User: What surface does this minibinder cover on its target, an alpha/beta hydrolase from Anaerostipes?

Target: MKEKAMALILPGLGYHSDKPLLYYAKKRFQKRGYKIREIVYRNLPEWSEDNLDILADIVTDQAEEQLRQIDAESYEDIVFISKSIGSVAACRMIEEWNKKWEHICFTPVNLTVPLLQPENTMVFSGTADPLINTAELKKVCKHREIPLYLIEDGNHSLETGDVLQDLRQLRRIMGIL

Starting binder: NRTPSENEAFREAKRVGRRLRRAIYERRGGRPTEDDYRLAELLAELRAAIRAKDAAEQRRVSAAGREVLDRVER

Folding the sequences together gives this model.
């Protein structure tokens, strides 16, 4: 029987699906025969420290509406590939659909950390990322046995500012996928 | 583990909860109206229904929440 497989891309706000992490992750899964679907956000309020919870709710609701328009139940294999605040939505949707979908989580935010599920999740995070408490992320991933890949000195884009080093890290990341 | 019917109630309750939080946030700073008190009350009831894993209560409060939300959202 031929498997139907889908990769759902949940971008960040300023980190679009064409940025390196998501672009090359899409290419990797496309090569494996996954149908690529990209979530597109509309009319989002401006990000601020005092509205991050509300913003995550809006992102989640928009992602859920788009997932409902896709017949997700017809796919035998589904992977969520998320970035930043998109990772909050991914975790919530997997729980709310009550499914064991795979999750590749790029640069989670603090809101993501308590939501990370064991068994089907892998996480990539930069140790210089100001939007995440790396110590808490490490603790949760160790406790829940979630693979965590830390990019030393990586920012919220998993970049250090040294282009050649960043390309080496990108190759390593894609090799893990 | 939720049955399919319980899962539908849970998913709807979570979605309505997010809409209630957004409505409360967006209406902050103004003088509270009766609708603002109702939004807060419904959010508290919805959270309690979720904690209790009470699907019937989740459905009841979700429907009431949607009714108020339809009135206050544009």

Reply: It covers a mostly helical, acidic patch, including target Asp57, Asp61, Glu64, Glu95 and Glu96. Target Ile54 and Ile58 offer nonpolar surface, while Arg68 and Arg92 add positive charge. The binder meets it mainly with its first helix. All structures and outcomes here are computed predictions, untested by experiment.

User: Is predicted binding gained or reduced with binder substitutions p.Phe10Ala, p.Arg11Phe and p.Arg15Ala?

Reply: Greatly reduced. In the parent, meaning the best design so far, Phe10 rests on target Glu95 and Glu96, and Arg11 on Glu96 and Trp97. The variant has no reliable placement, and losing that packing may outweigh removing Arg15 from beside the like-charged target Arg68.

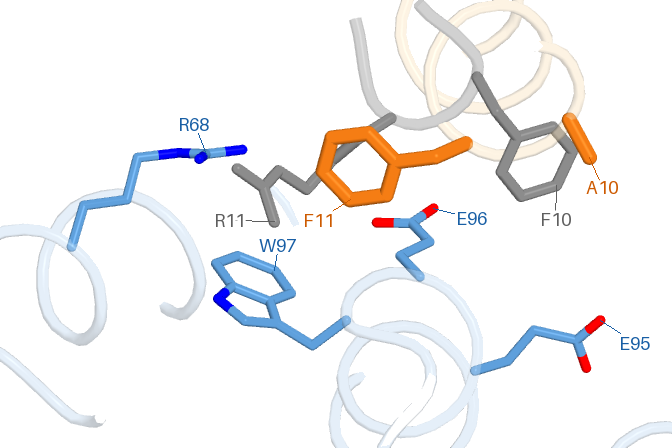
Binder p.Arg11Phe and p.Phe10Ala near target Glu95, Glu96 and Trp97, with old side chains gray, new ones orange and target residues blue. Here and below, any dashes link polar atoms that lie close in one sampled model; the text counts only contacts that most of the models share.

User: Does the variant with p.Asn7His, p.Arg18Glu and p.Arg21Ala outperform the parent in predicted binding?

Reply: No, it badly underperforms, with no dependable pose. The parent's Asn7 hydrogen-bonds to the target's Glu96 backbone, Arg18 forms salt bridges with target Asp61, Glu64 and Glu96, and Arg21 pairs with Asp57. A glutamate among those acids is probably repelled.

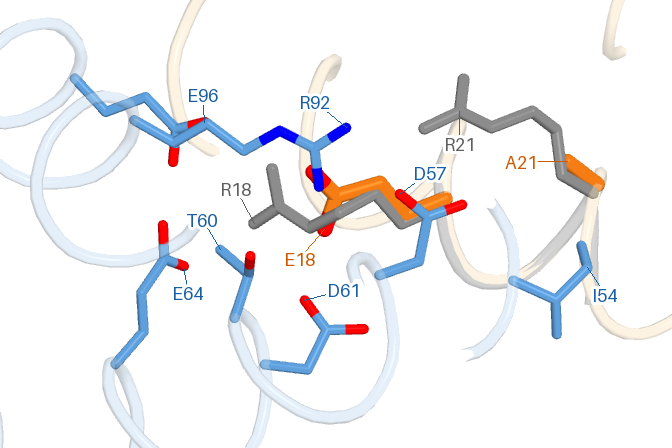
Binder p.Arg18Glu and p.Arg21Ala overlaid near target Asp57, Asp61, Glu64 and Glu96.

User: After p.Lys53Gly and p.Glu73Asn, does predicted binding go down?

Reply: No, it rises sharply, and this becomes the parent. Neither position, in a loop and the third helix respectively, steadily touches the target. Binder Arg11 gains a hydrogen bond to the target's Glu96 backbone and Arg19 a salt bridge with Asp61, so the effect seems indirect.

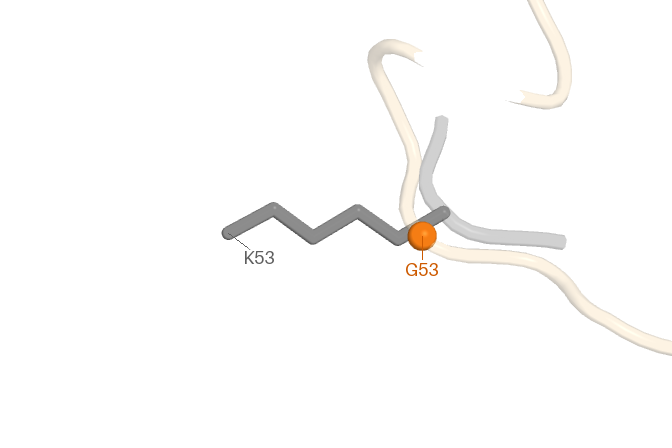
Binder p.Lys53Gly, with no target residue close enough to draw.

User: Is the variant with p.Arg11Ala and p.Ala40Pro predicted to bind more strongly?

Reply: No, it appears comparable, so the parent stays. Ala11 gives up the backbone bond and only grazes target Glu96, but also removes a positive charge near Arg68, which may compensate. Position 40, in the second helix, makes no steady contact.

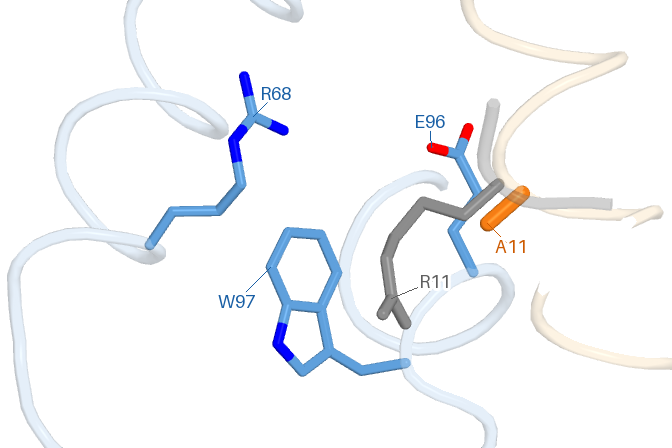
Binder p.Arg11Ala near target Arg68, Glu96 and Trp97.

User: Do p.Asn1Ser, p.Arg11Ala and p.Arg22Ile compromise predicted binding?

Reply: No, they are a large improvement and all carry forward. Where Arg22 touched only target Ile58, Ile22 packs against Ile54, Asp57 and Ile58, plausibly because a branched hydrocarbon suits those isoleucines. Ala11 rests on target Glu96, and Ser1 loses a glancing contact with Asn98. Binder Arg18 lets go of target Asp61, while Arg19 packs against it. No substitution earns the credit alone.

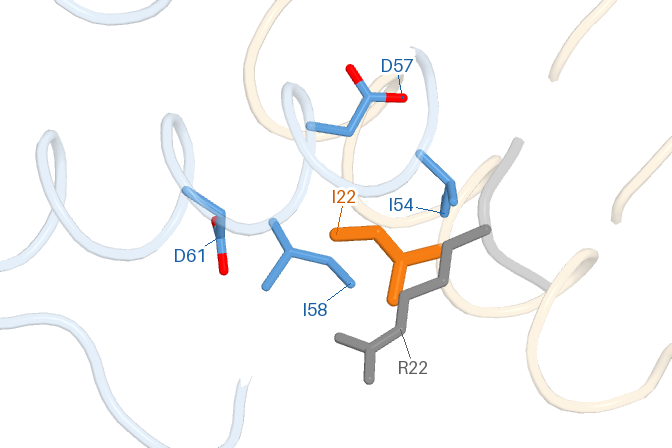
Binder p.Arg22Ile near target Ile54, Asp57 and Ile58.

User: Should I prioritize p.Arg15His with p.Arg18Gln?

Reply: No, predicted binding falls steeply and no convincing pose emerges. The parent's Arg15 pairs with target Glu64, and Arg18 with Glu64 and Glu96. Largely neutral replacements cannot be expected to keep those salt bridges.

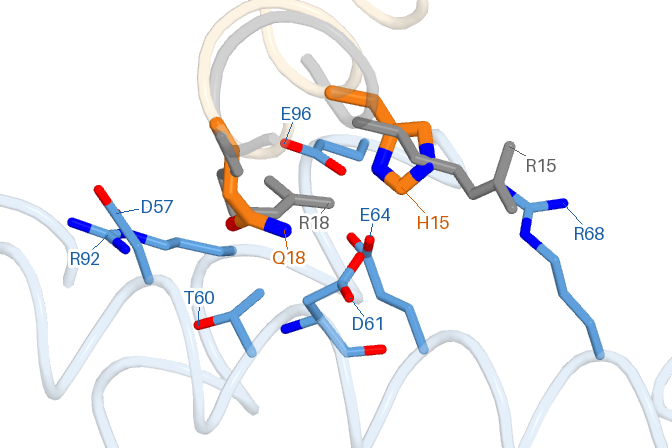
Binder p.Arg18Gln and p.Arg15His near target Glu64, Arg68 and Glu96.

User: Is binding expected to be gained or reduced with p.Phe10Tyr, p.Arg18His and p.Tyr25Trp?

Reply: Much reduced, and the binder relocates. Tyr25 lay against target Ile54, whereas Trp25 settles among Phe124, Tyr149, Ile151 and their neighbors, and His18 meets target Pro147. Losing Arg18's salt bridges may loosen the original site while tryptophan favors another nonpolar patch.

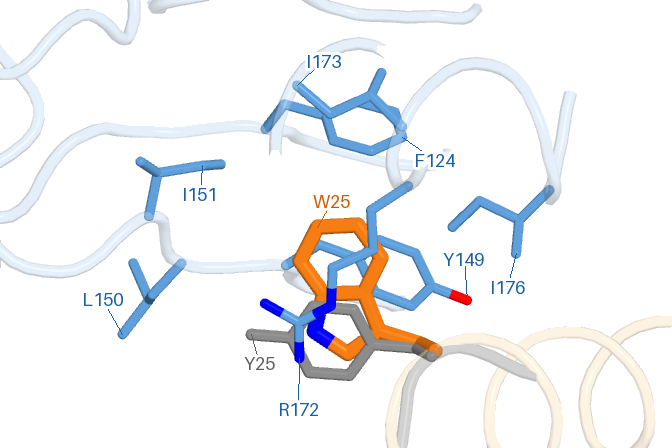
Binder p.Tyr25Trp overlaid near target Phe124, Tyr149 and Ile151.

User: Do p.Asn7Ala and p.Ala11Arg outperform the parent in the predictions?

Reply: No, they perform alike, and the parent is kept. Ala7 loses the hydrogen bond to the target's Glu96 backbone, but Arg11 makes one and packs against Trp97, perhaps an even trade.

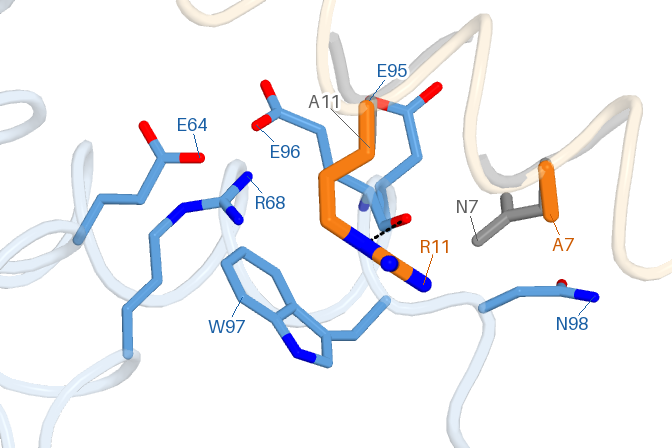
Binder p.Ala11Arg and p.Asn7Ala near target Glu96, Trp97 and Asn98.

User: With p.Arg19Gln, p.Ile22Ser and p.Tyr25Asp, does modelled binding drop?

Reply: Yes, drastically, leaving the pose uncertain. Arg19's salt bridges to target Asp61 and Glu65 cannot form with glutamine, and small polar residues at 22 and 25 are probably poor cover for target Ile54 and Ile58.

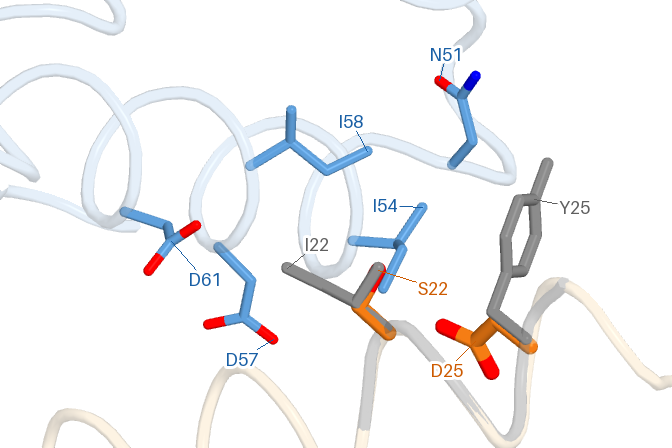
Binder p.Ile22Ser and p.Tyr25Asp overlaid near target Ile54, Asp57 and Ile58.

User: Is the variant with p.Lys14Tyr, p.Arg15His and p.Arg19Lys predicted to bind more tightly?

Reply: No, it appears far weaker. Tyr14 still touches target Glu96, and Lys19 keeps both salt bridges. His15 replaces its salt bridge to target Glu64 with hydrogen bonds to Glu64 and Arg68, and Phe10 loses target Glu95. Reduced positive charge may matter, though the contacts hardly explain so large a fall.

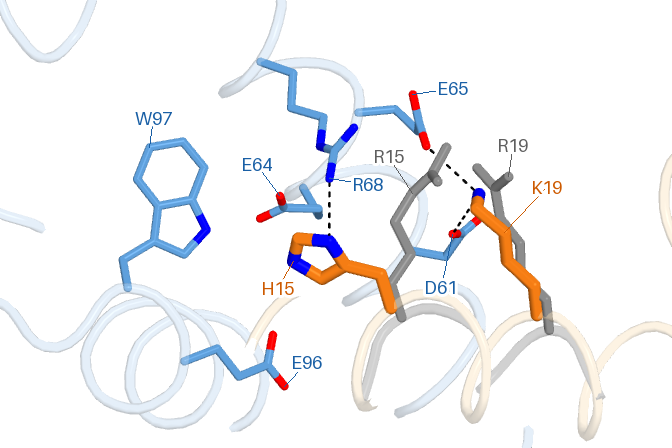
Binder p.Arg15His and p.Arg19Lys near target Asp61, Glu64, Glu65 and Arg68.

User: Do p.Asn7Ser, p.Ala11Val and p.Arg21Pro compromise modelled binding?

Reply: Yes, severely. Ser7 loses its hold on target Glu96 and Asn98, Val11 only brushes Glu96, and Pro21 loses the salt bridge to Asp57. Proline may also distort the helix: the pose shifts, and binder Arg18 parts from target Glu64.

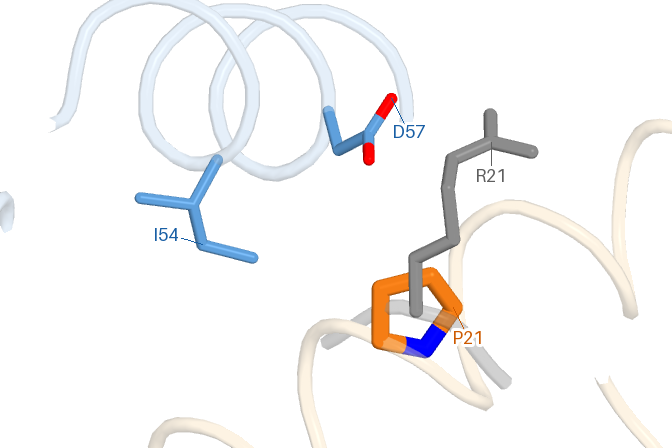
Binder p.Arg21Pro near target Ile54 and Asp57.

User: Should I prioritize p.Asn7Asp, p.Arg19Glu and p.Tyr25Trp?

Reply: No, predicted binding falls. Asp7 and Glu19 have no steady contacts, and Trp25 again leaves target Ile54 for the patch around Tyr149. The acidic site probably repels the added carboxylates.

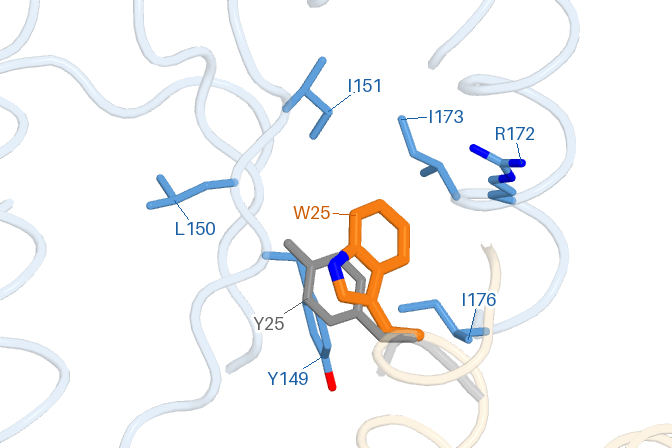
Binder p.Tyr25Trp overlaid near target Tyr149, Ile151 and Ile173.

User: Is predicted binding gained or reduced with p.Phe10Leu, p.Arg15Asn and p.Tyr25Leu?

Reply: Strongly reduced. Leu10 and Asn15 lose their contacts with target Glu95, Glu96 and Glu64, while Leu25 lands near Met122 and Tyr149. So relocation does not require tryptophan and may reflect a weakened grip on the original site.

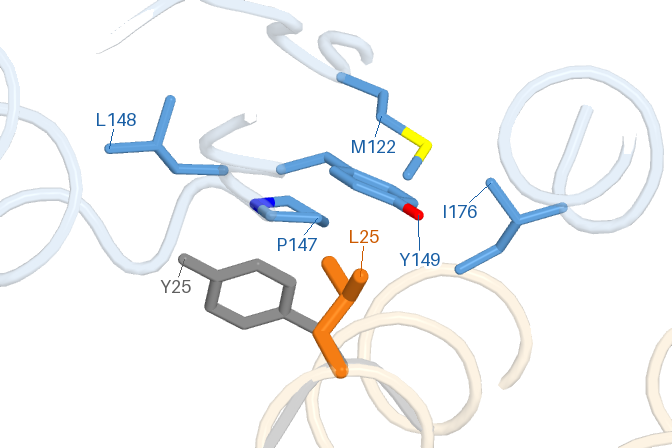
Binder p.Tyr25Leu overlaid near target Met122, Pro147 and Tyr149.

User: Does p.Asn7Asp with p.Lys14Met outperform the parent in modelled binding?

Reply: No, it underperforms. Asp7 hydrogen-bonds to target Asn98 instead of the Glu96 backbone, and Met14 still rests on Glu96. Both make the binder more negative beside that glutamate, which may outweigh a new salt bridge from binder Arg2 to target Glu95.

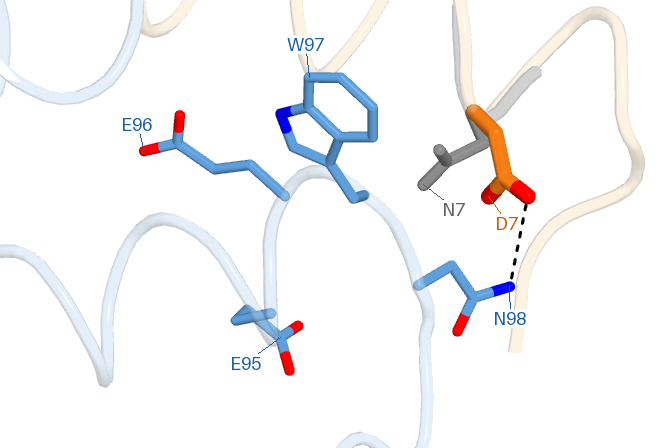
Binder p.Asn7Asp near target Glu95, Glu96 and Asn98.

User: After p.Glu34Ala, p.Arg47Glu and p.Ala55Ser, does predicted binding go down?

Reply: No, it goes up, making this the new parent. These positions, in the second and third helices, have no steady target contact before or after, so the contacts do not explain the gain.

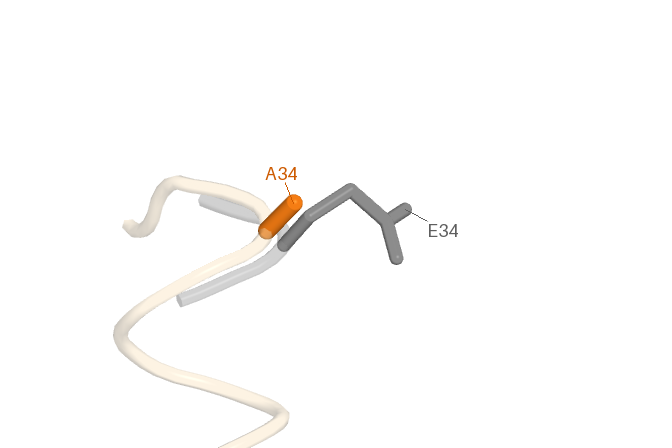
Binder p.Glu34Ala, with no target residue within drawing range.

User: Is the variant with p.Arg19Asp and p.Tyr25Ile predicted to bind more strongly?

Reply: No, it appears much weaker and has no trustworthy pose. Aspartate would face target Asp61 and Glu65, Arg19's former partners, and isoleucine may not reproduce the ring's packing against target Ile54.

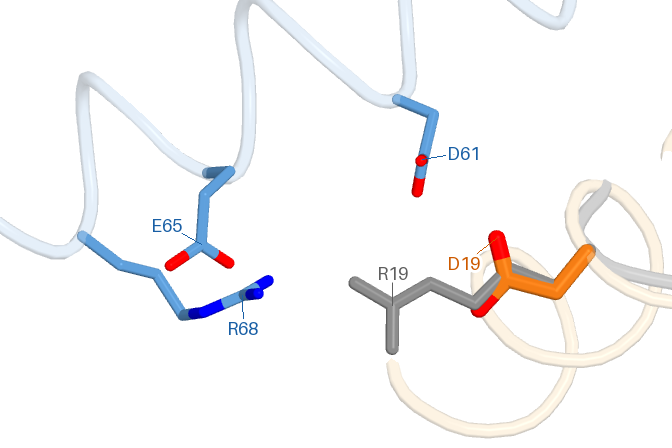
Binder p.Arg19Asp overlaid near target Asp61, Glu65 and Arg68.

User: Do p.Lys14Phe, p.Arg21Gln and p.Ile22Leu compromise predicted binding?

Reply: Yes, heavily, and the placement becomes unreliable. They remove positive charges beside target Glu96 and Asp57, a plausible cause. Leucine may also fit differently from Ile22, which in this parent touches target Asp57, Ile58 and Asp61.

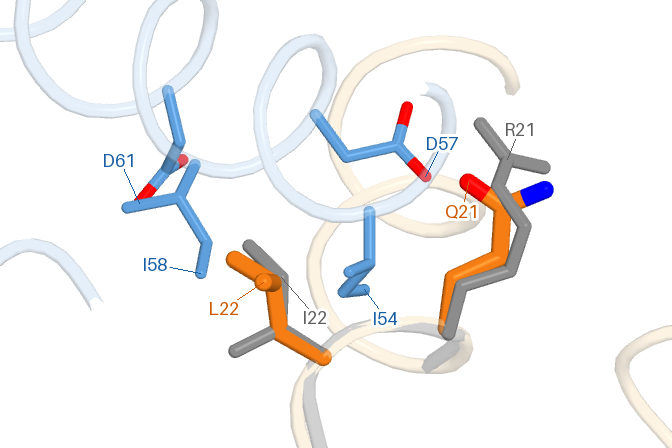
Binder p.Ile22Leu and p.Arg21Gln overlaid near target Asp57, Ile58 and Asp61.

User: Should I prioritize p.Phe10Tyr, p.Lys14Gln and p.Ile22Arg?

Reply: No, predicted binding falls. Tyr10 and Gln14 keep their packing partners, but Arg22 touches only target Ile58. Binder Arg15 and Arg19 lose their salt bridges to target Glu64 and Asp61 respectively, suggesting that the helix sits less snugly.

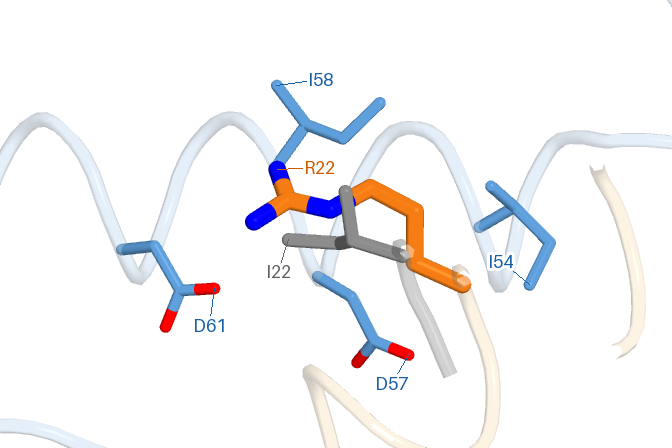
Binder p.Ile22Arg near target Asp57, Ile58 and Asp61.

User: Which design is best overall?

Reply: The parent carrying p.Asn1Ser, p.Arg11Ala, p.Arg22Ile, p.Glu34Ala, p.Arg47Glu, p.Lys53Gly, p.Ala55Ser and p.Glu73Asn. It is predicted to bind far better than the start, with a confidently modelled interface.

Final binder: SRTPSENEAFAEAKRVGRRLRIAIYERRGGRPTADDYRLAELLAELEAAIRAGDSAEQRRVSAAGREVLDRVNR

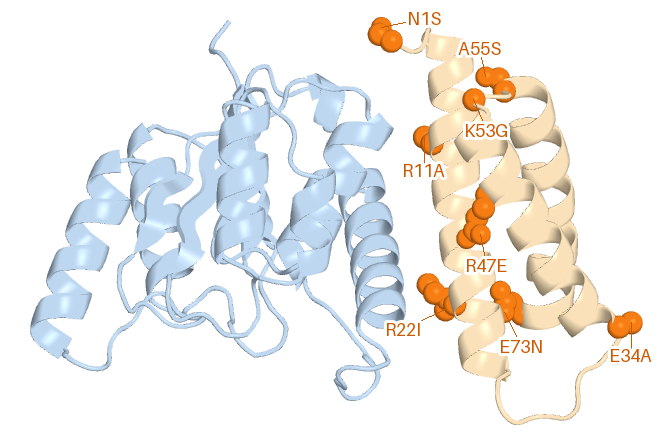
The final complex, with target pale blue, binder pale orange and side chains that differ from the start as orange spheres.

User: What does this target want from a binder?

Reply: The predictions favor a helix with arginines facing the target's acids: binder Arg15 to Glu64, Arg18 to Glu64 and Glu96, Arg19 to Asp61 and Glu65, and Arg21 to Asp57. At one end, they favor binder Ile22 and Tyr25 covering target Ile58 and Ile54. At the other, binder Phe10 and Lys14 pack against target Glu96, while Arg2 and Asn7 hydrogen-bond to the target backbone. Position 11 accepts alanine or arginine, and substitutions away from the interface can help.

They disfavor acidic residues on the binding face, neutralizing its salt-bridging arginines or Lys14, proline within that helix, and replacing Tyr25. Because the substitutions come in groups, each single-position preference remains an inference.